# Substitutions in a nanobody against archease

The target is archease from an Acidobacteriota bacterium: MPLRQEGARHPLGAGAVTKEPNTCSPSPAHPLLPKPRLVRYDERLSGGSGVAGETERQFRVLEHTADIGFEAFGGSPKEVFANAARALEDLMVPLETIEPRESATILAEGRDRESLLVNWLNELLYRFDTEGRLFREFKVTALGERPDCGGCSLEVLARGETFDPLRHPLKVQVKAITYHQILFEKTLEGWHARVYVDI

The starting binder is a 116-residue nanobody: EVKLVESGGGLVQPGGSLRLSCAASGSLSLLDRVGWYRQTPGKQRDLVADILTLGHASYGDSVKGRFTISRDNTKNTVYLQMNSLKPEDTAVYYCYGNDDNLVYYWGQGTQVTVSS

The two are predicted to dock like this:
Amino acid sequence: MPLRQEGARHPLGAGAVTKEPNTCSPSPAHPLLPKPRLVRYDERLSGGSGVAGETERQFRVLEHTADIGFEAFGGSPKEVFANAARALEDLMVPLETIEPRESATILAEGRDRESLLVNWLNELLYRFDTEGRLFREFKVTALGERPDCGGCSLEVLARGETFDPLRHPLKVQVKAITYHQILFEKTLEGWHARVYVDI
Amino acid sequence: EVKLVESGGGLVQPGGSLRLSCAASGSLSLLDRVGWYRQTPGKQRDLVADILTLGHASYGDSVKGRFTISRDNTKNTVYLQMNSLKPEDTAVYYCYGNDDNLVYYWGQGTQVTVSS
């Protein structure tokens, strides 16, 4: 995980202070999990039933480790948090079917950017699971970090509506946002996140 | 670019009050989190209080209930109202914040001394 080197320096009792690099390490290493195999789902469960029936096999062992995930990009960290939210909503229902009718202010906290991202997305899931809330528009009003690994916070003004099965076709039932291969990093010309979900 | 300038420090007796101000030379609305740390010589800096764009505030445990942070974007100023001051509150108080690219800004500090 890239750490920014553009912090103001904080002198002890001396001089002007303008910027100090953020020296906080990434969150404690997530347990080293075996990489799930990225299974392209191009095998038929019944031996090609969609193209040609396969009746000669008695059984077939299937790889059942396919994960669903997404990447989000932005020119700023705020844009990545917003685009990750859009990606999650679009996994659940087609994003364009959600109307931005009602507003909510949503807060999330984390010990680092990656845990903040997970907690942010789990909050959206929680609101869907408990209140049927879907969101279309996201304005990140604050992405606040504290020096010295003091934690970070996200403040988002979101607009959406309550789920309506006549207007919002469900796509994927997401159970949880995982830490599996979680990533939030600055790249050469922007910012990038990777998220896998549990279904 | 944002520059942060603290004011309002000084000498005060125990039990007294001070109000610190942190003026931003650019727009305060460019800072997502803004607040105060304090430091005594030879010790690590401690969070005093900070506040997000829409006014959600956090406080260090030692100042909860005695200090209040507020943010006025139209005046480009963050305030720290410090009540019931104790000798342990003696420190240099630094304004700080981060922008939307996670760049940190620090002021030069203002001394607060709580003593008889």
């Amino acid at each position: 995980m890239p750490l920014r080197q553009e912090g103001a320096r904080h002198p002890l009792g001396a001089g002007a202070v303008t910027k100090e690099p953020n020296t906080c390490s990434p969150s404690p290493a997530h347990p080293l999990l075996p990489k799930p195999r990225l299974v392209r789902y191009d095998e038929r469960l019944s031996g090609g039933s969609g193209v040609a029936g396969e009746t000669e096999r008695q059984f077939r062992v299937l790889e059942h480790t396919a994960d669903i995930g997404f990447e989000a990009f932005g020119g700023s960290p705020k844009e990545v948090f917003a685009n990750a939210a859009r990606a999650l909503e679009d996994l659940m229902v087609p994003l364009e079917t959600i109307e931005p009718r009602e507003s909510a202010t949503i807060l999330a906290e984390g010990r680092d950017r990656e845990s903040l991202l997970v907690n942010w997305l789990n909050e959206l899931l929680y609101r869907f699971d408990t209140e049927g809330r879907l969101f279309r528009e996201f304005k990140v009003t604050a992405l606040g970090e504290r020096p010295d690994c003091g934690g970070c916070s996200l403040e988002v003004l979101a607009r959406g509506e309550t789920f309506d099965p006549l207007r919002h076709p469900l796509k994927v039932q997401v159970k949880a946002i995982t830490y599996h291969q979680i990533l939030f990093e600055k790249t050469l010309e922007g910012w990038h996140a990777r998220v896998y979900v549990d279904i | 670019e944002v520059k942060l300038v603290e004011s309002g420090g000084g000498l005060v007796q125990p039990g007294g009050s001070l109000r610190l101000s942190c003026a931003a030379s650019g727009s305060l609305s460019l800072l997502d989190r803004v607040g105060w740390y304090r430091q005594t010589p030879g010790k690590q800096r401690d969070l005093v209080a900070d506040i997000l764009t829409l006014g959600h505030a956090s406080y260090g445990d030692s100042v909860k209930g005695r200090f209040t942070i507020s943010r006025d974007n139209t005046k480009n100023t963050v305030y720290l109202q410090m009540n019931s001051l104790k000798p342990e509150d003696t420190a240099v108080y630094y304004c700080y914040g981060n922008d939307d690219n996670l760049v940190y800004y620090w002021g030069q500090g203002t001394q607060v001394t709580v003593s008889s």

The site centers on the target's T141–E145 strand and the loop residues R146 and P147 that follow it. Beside these lie the S153–E155 strand and the helical residues P77, K78 and R113. The nanobody engages this surface with all three CDRs and part of its framework.

All structures here are modelled, and every gain or loss of binding is computed rather than measured. Numbering is sequential along each chain, with no antibody scheme. Each variant carries two binder substitutions and is compared with the parent, the best design up to that point.

## R33→V and G55→K

The predicted effect of R33→V with G55→K on binding is favorable. In CDR1, R33 hydrogen-bonds to target S153 but crowds against the like charge of target R146. Valine keeps only the packing on target G144, and relief of that repulsion may outweigh the lost bond. Position 55 in CDR2 merely grazes target E155 either way. This variant becomes the parent.

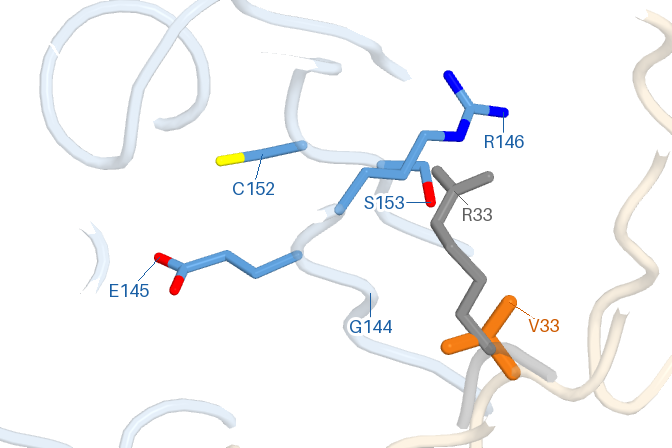
R33→V near target G144, R146 and S153, with the old side chain gray, the new one orange and target residues blue. Only one of the repeated predictions is pictured each time, with dashes for its possible hydrogen bonds; a bond that most other predictions lack is treated as absent in the text.

## T53→N and L102→Y

With T53→N and L102→Y, predicted binding suffers. In CDR2, N53 trades a hydrogen bond to the target's T141 backbone for one to E155. In CDR3, Y102 keeps leucine's packing on target P77, L143 and E145 and also reaches R113 and W191. The binder shifts and loses some CDR2 packing, so the larger ring may fit less comfortably. The parent stays.

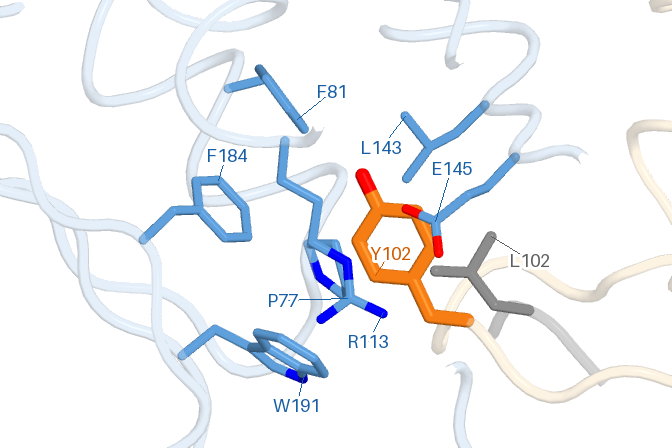
L102→Y among target P77, R113, L143, E145 and W191.

## S58→N and Y104→H

If S58→N and Y104→H were made, binding would probably be about unchanged. N58 in CDR2 loses serine's hydrogen bond to target R146. H104 in CDR3 keeps tyrosine's bond to the target's E145 backbone, drops the one to its side chain, and packs on R146 and P147. Gains and losses may cancel, and neither substitution is kept.

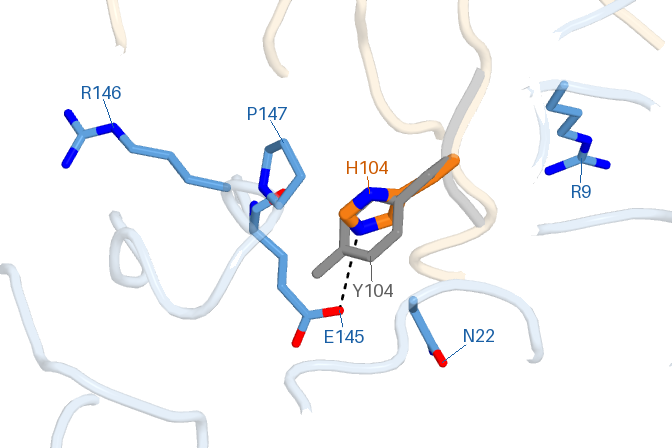
Y104→H near target E145, R146 and P147, with the old binder overlaid on the new pose.

## T53→L and Y104→S

For the T53→L, Y104→S variant, we'd expect much weaker binding than the parent's. Leucine cannot replace threonine's hydrogen bond to target T141, and serine makes no lasting contact where the ring lay against target E145. Either loss could matter, and the pair is dropped.

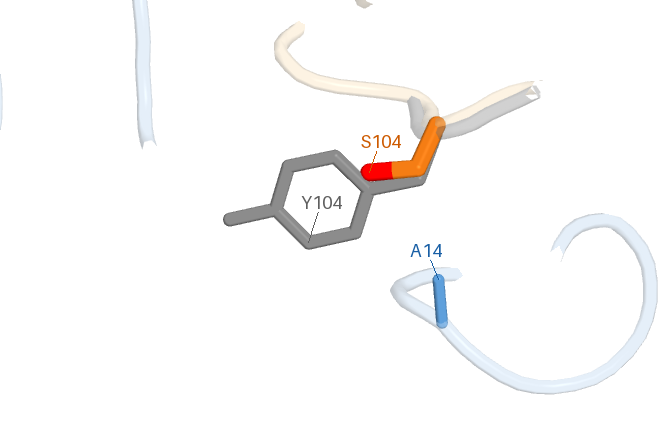
Y104→S with target A14, the old binder overlaid on the new pose.

## K55→N and Y104→H

The K55→N, Y104→H variant is predicted to bind more strongly than the parent. N55, like the lysine, only brushes target E155. H104 bonds to the target's E145 backbone and packs on E145 and P147. Histidine tied when paired with S58→N, so the companion substitution seems to matter, though the contacts do not explain the gain. Both are carried forward.

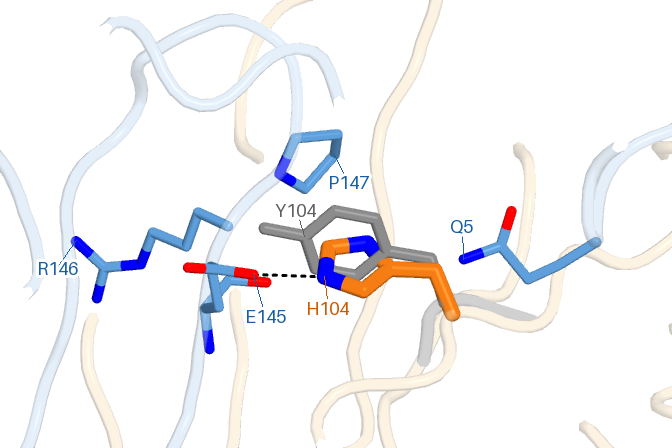
Y104→H beside target E145, R146 and P147, with the old binder overlaid on the new pose.

## V33→H and S58→W

Against the parent, V33→H with S58→W likely wins on binding. H33 packs on target G144 and R146, plausibly without arginine's repulsion, since histidine is mostly neutral. W58 gives up the hydrogen bond to R146 and hardly contacts it. The binder resettles, its Y96 bonding to the target's E145 backbone and its D100 forming a salt bridge with target K78. That rearrangement may supply the gain, and this becomes the parent.

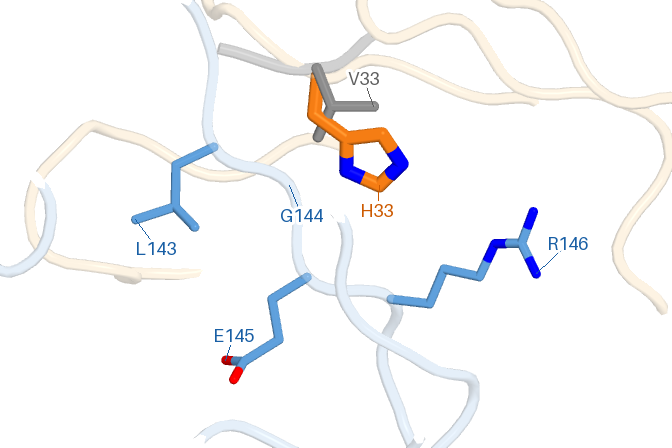
V33→H against target L143, G144, E145 and R146.

## Y96→N and N98→Y

The computed effect of Y96→N with N98→Y is strongly detrimental. In CDR3, N96 loses the bond to the target's E145 backbone and the packing on R146. Y98 still bonds to the target strand, but the pose moves and binder D100 lets go of target K78. The bulkier residue may be displacing the loop. The parent is retained.

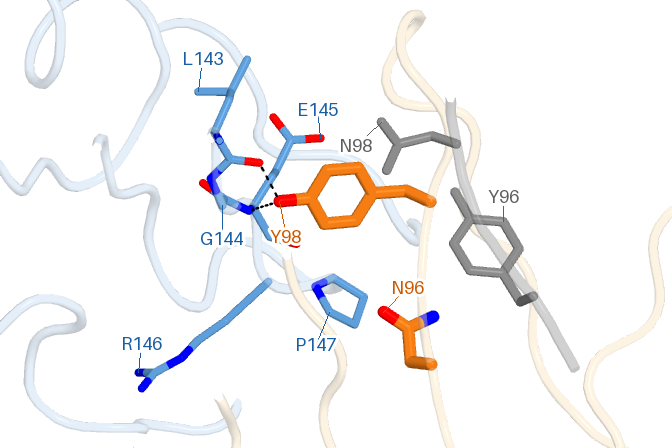
Y96→N and N98→Y along target L143–P147.

## D32→S and H104→Y

With D32→S and H104→Y, predicted binding suffers badly. S32 in CDR1 bonds to the target's L143 backbone but forfeits the salt bridge to K78. Y104 gains contacts, including hydrogen bonds to target E20 and N22, as the binder shifts. Since tyrosine served in earlier parents, the lost link to K78 is the likelier cause. Neither is kept.

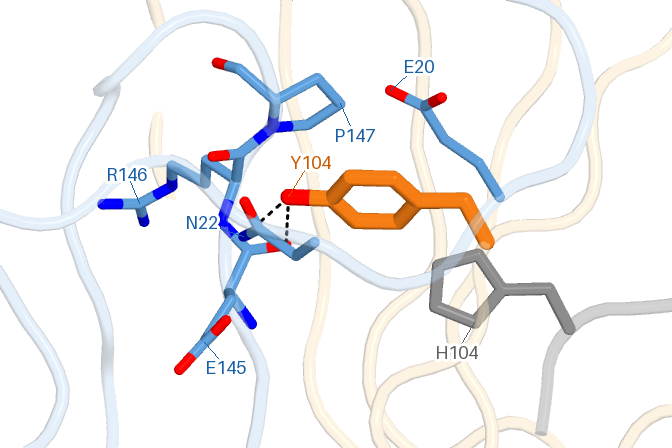
H104→Y among target E20, N22, E145, R146 and P147.

## D32→Y and D100→E

If D32→Y and D100→E were made, binding would probably be compromised. Both binder aspartates pair with target K78, and both bridges disappear in the shifted pose. Y32 packs on target L143 instead, while E100 only skims K78 despite keeping its charge, which suggests that side-chain length matters too. The parent stands.

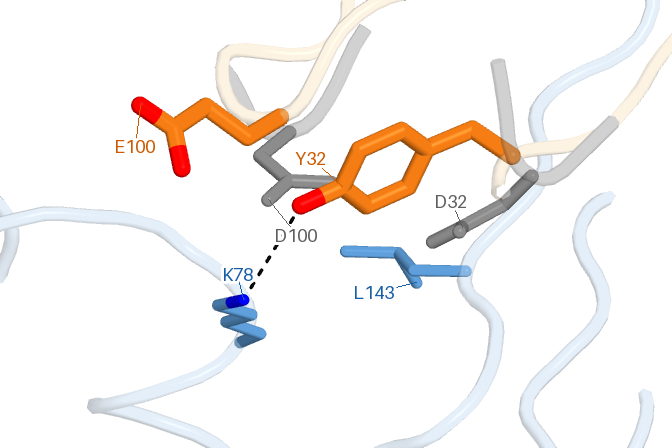
D32→Y and D100→E near target K78 and L143, with the old binder overlaid on the new pose.

## D32→T and L102→A

For D32→T with L102→A, we'd expect far weaker binding than the parent's. T32 still rests on target A142 but no longer engages K78. Alanine is too short to reach the patch of target P77, R113, L143 and E145 that leucine covers. The binder moves, apparently loosened at both points, and the variant is set aside.

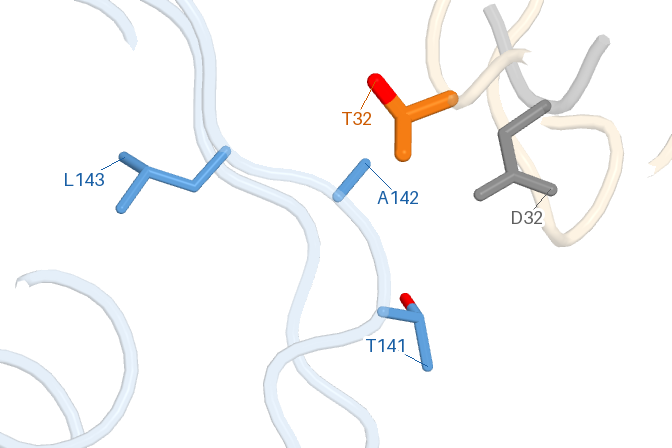
D32→T beside target T141, A142 and L143, with the old binder overlaid on the new pose.

## D50→Q and N98→D

The D50→Q, N98→D variant is predicted to bind much less strongly than the parent. In CDR2, Q50 reduces the salt bridge with target R146 to a hydrogen bond. D98 loses the bonds to the target's L143 and E145 backbone, perhaps because aspartate lacks asparagine's donor group and brings a negative charge near E145. The pose shifts, and neither is kept.

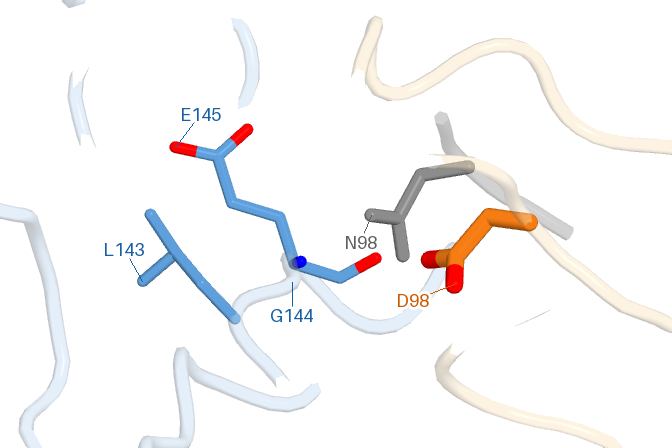
N98→D facing target L143, G144 and E145.

## D32→N and H33→M

Against the parent, D32→N with H33→M likely ties on binding. N32 hydrogen-bonds to target K78 and to the L143 backbone, while M33 packs on target G144 alone. Unlike serine, tyrosine and threonine at 32, asparagine still engages K78, so a polar link may suffice without the charge. The parent is unchanged.

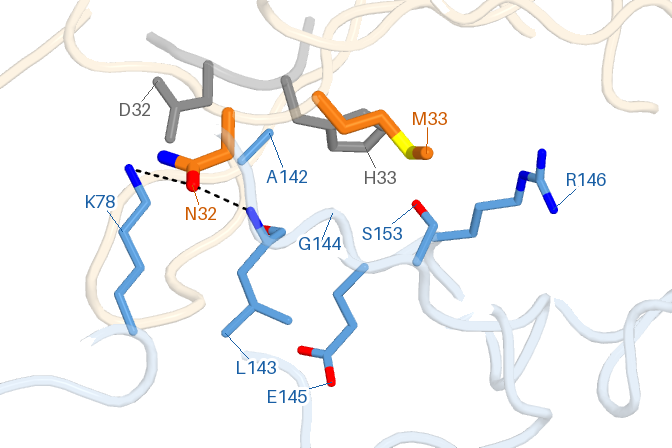
D32→N and H33→M near target K78, L143, G144 and R146.

## D50→Y and H56→K

The modelled effect of D50→Y with H56→K is severely detrimental. Y50 packs on target R146 and bonds to S153, but the salt bridge is gone. K56, also in CDR2, leaves target L107 and scarcely reaches E155. Both replacements of D50 accompany large losses, which points to its charge, although neither is tested alone. The pair is dropped.

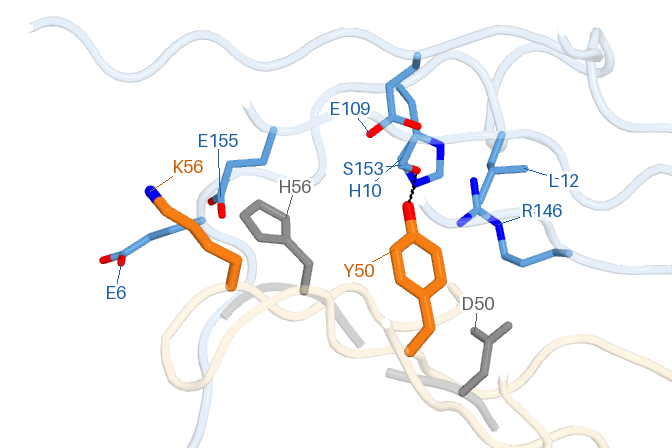
D50→Y and H56→K near target R146, S153 and E155.

## L52→I and D100→T

With L52→I and D100→T, predicted binding declines. In CDR2, L52 lies across both target strands, on A142, L143, S153 and L154, whereas isoleucine, branching nearer the backbone, keeps only A142 and S153. T100 loses the salt bridge to target K78. Both changes plausibly contribute, and the parent stays.

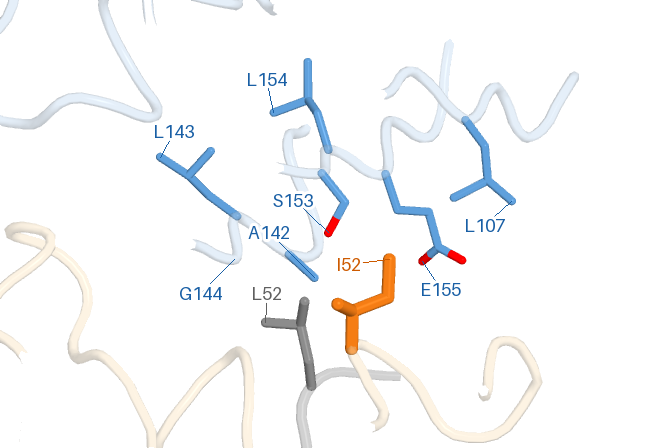
L52→I over target A142, L143, S153 and L154.

## L52→Y and Y96→N

If L52→Y and Y96→N were made, binding would probably be weakened. Y52 adds a hydrogen bond to target S153 but loses L143 and L154, and N96 again retains only target P147. The drop is smaller than when Y96→N accompanied N98→Y, hinting that Y98 carried its own cost. Neither substitution is adopted.

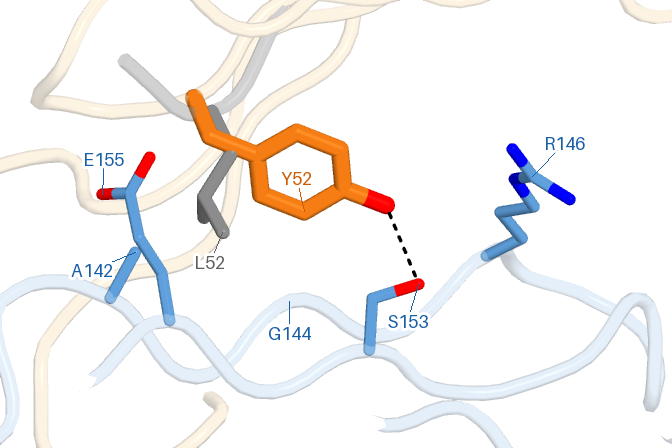
L52→Y near target A142, S153 and E155, with the old binder overlaid on the new pose.

## N98→T and L102→K

For N98→T with L102→K, we'd expect binding well below the parent's. T98 loses the hydrogen bonds to the target backbone. K102 forms a salt bridge with target E145, but abandons P77 and L143 and sits near the positive R113. The new ion pair seems poor compensation, and the parent is retained.

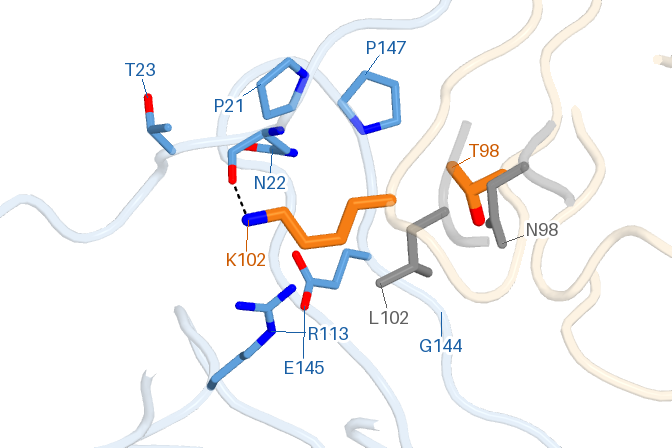
N98→T and L102→K near target R113, G144 and E145, with the old binder overlaid on the new pose.

## What this target wants from a binder

The best design is the V33→H, S58→W variant, which differs from the start by R33→H, G55→N, S58→W and Y104→H. It has a confidently modelled interface and is predicted to bind far better than the starting nanobody.

Its sequence is: EVKLVESGGGLVQPGGSLRLSCAASGSLSLLDHVGWYRQTPGKQRDLVADILTLNHAWYGDSVKGRFTISRDNTKNTVYLQMNSLKPEDTAVYYCYGNDDNLVHYWGQGTQVTVSS

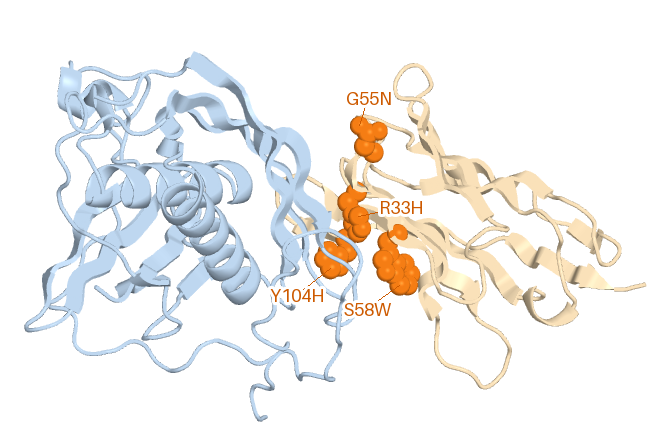
The final complex, with the target pale blue, the binder pale orange and the side chains that differ from the start as orange spheres.

Because substitutions come in pairs, each positional preference is an inference. The predictions favor short acidic side chains opposite the target's positive residues: binder D50 against R146, and D32 and D100 against K78, with asparagine a plausible alternative at 32. They favor binder N98 and Y96 for hydrogen bonds to the target's L143–E145 backbone, leucine at 52 across the two strands, and leucine at 102 on the patch around P77 and L143.

At binder position 33 they favor a largely uncharged residue over target G144, and at 104 a ring against target E145. Binder T53 and H56 are best left alone, as are the untested framework residues Y37, L47 and W106 that cover target R146 and P147. Binder N55 and W58 have no clear role in the contacts.

The predictions disfavor positive charge beside target R146 or R113, loss of the links to K78 and R146, and replacement of N98 or either interface leucine in the CDR2 and CDR3 positions above. Extra contacts from a larger side chain do not by themselves predict tighter binding.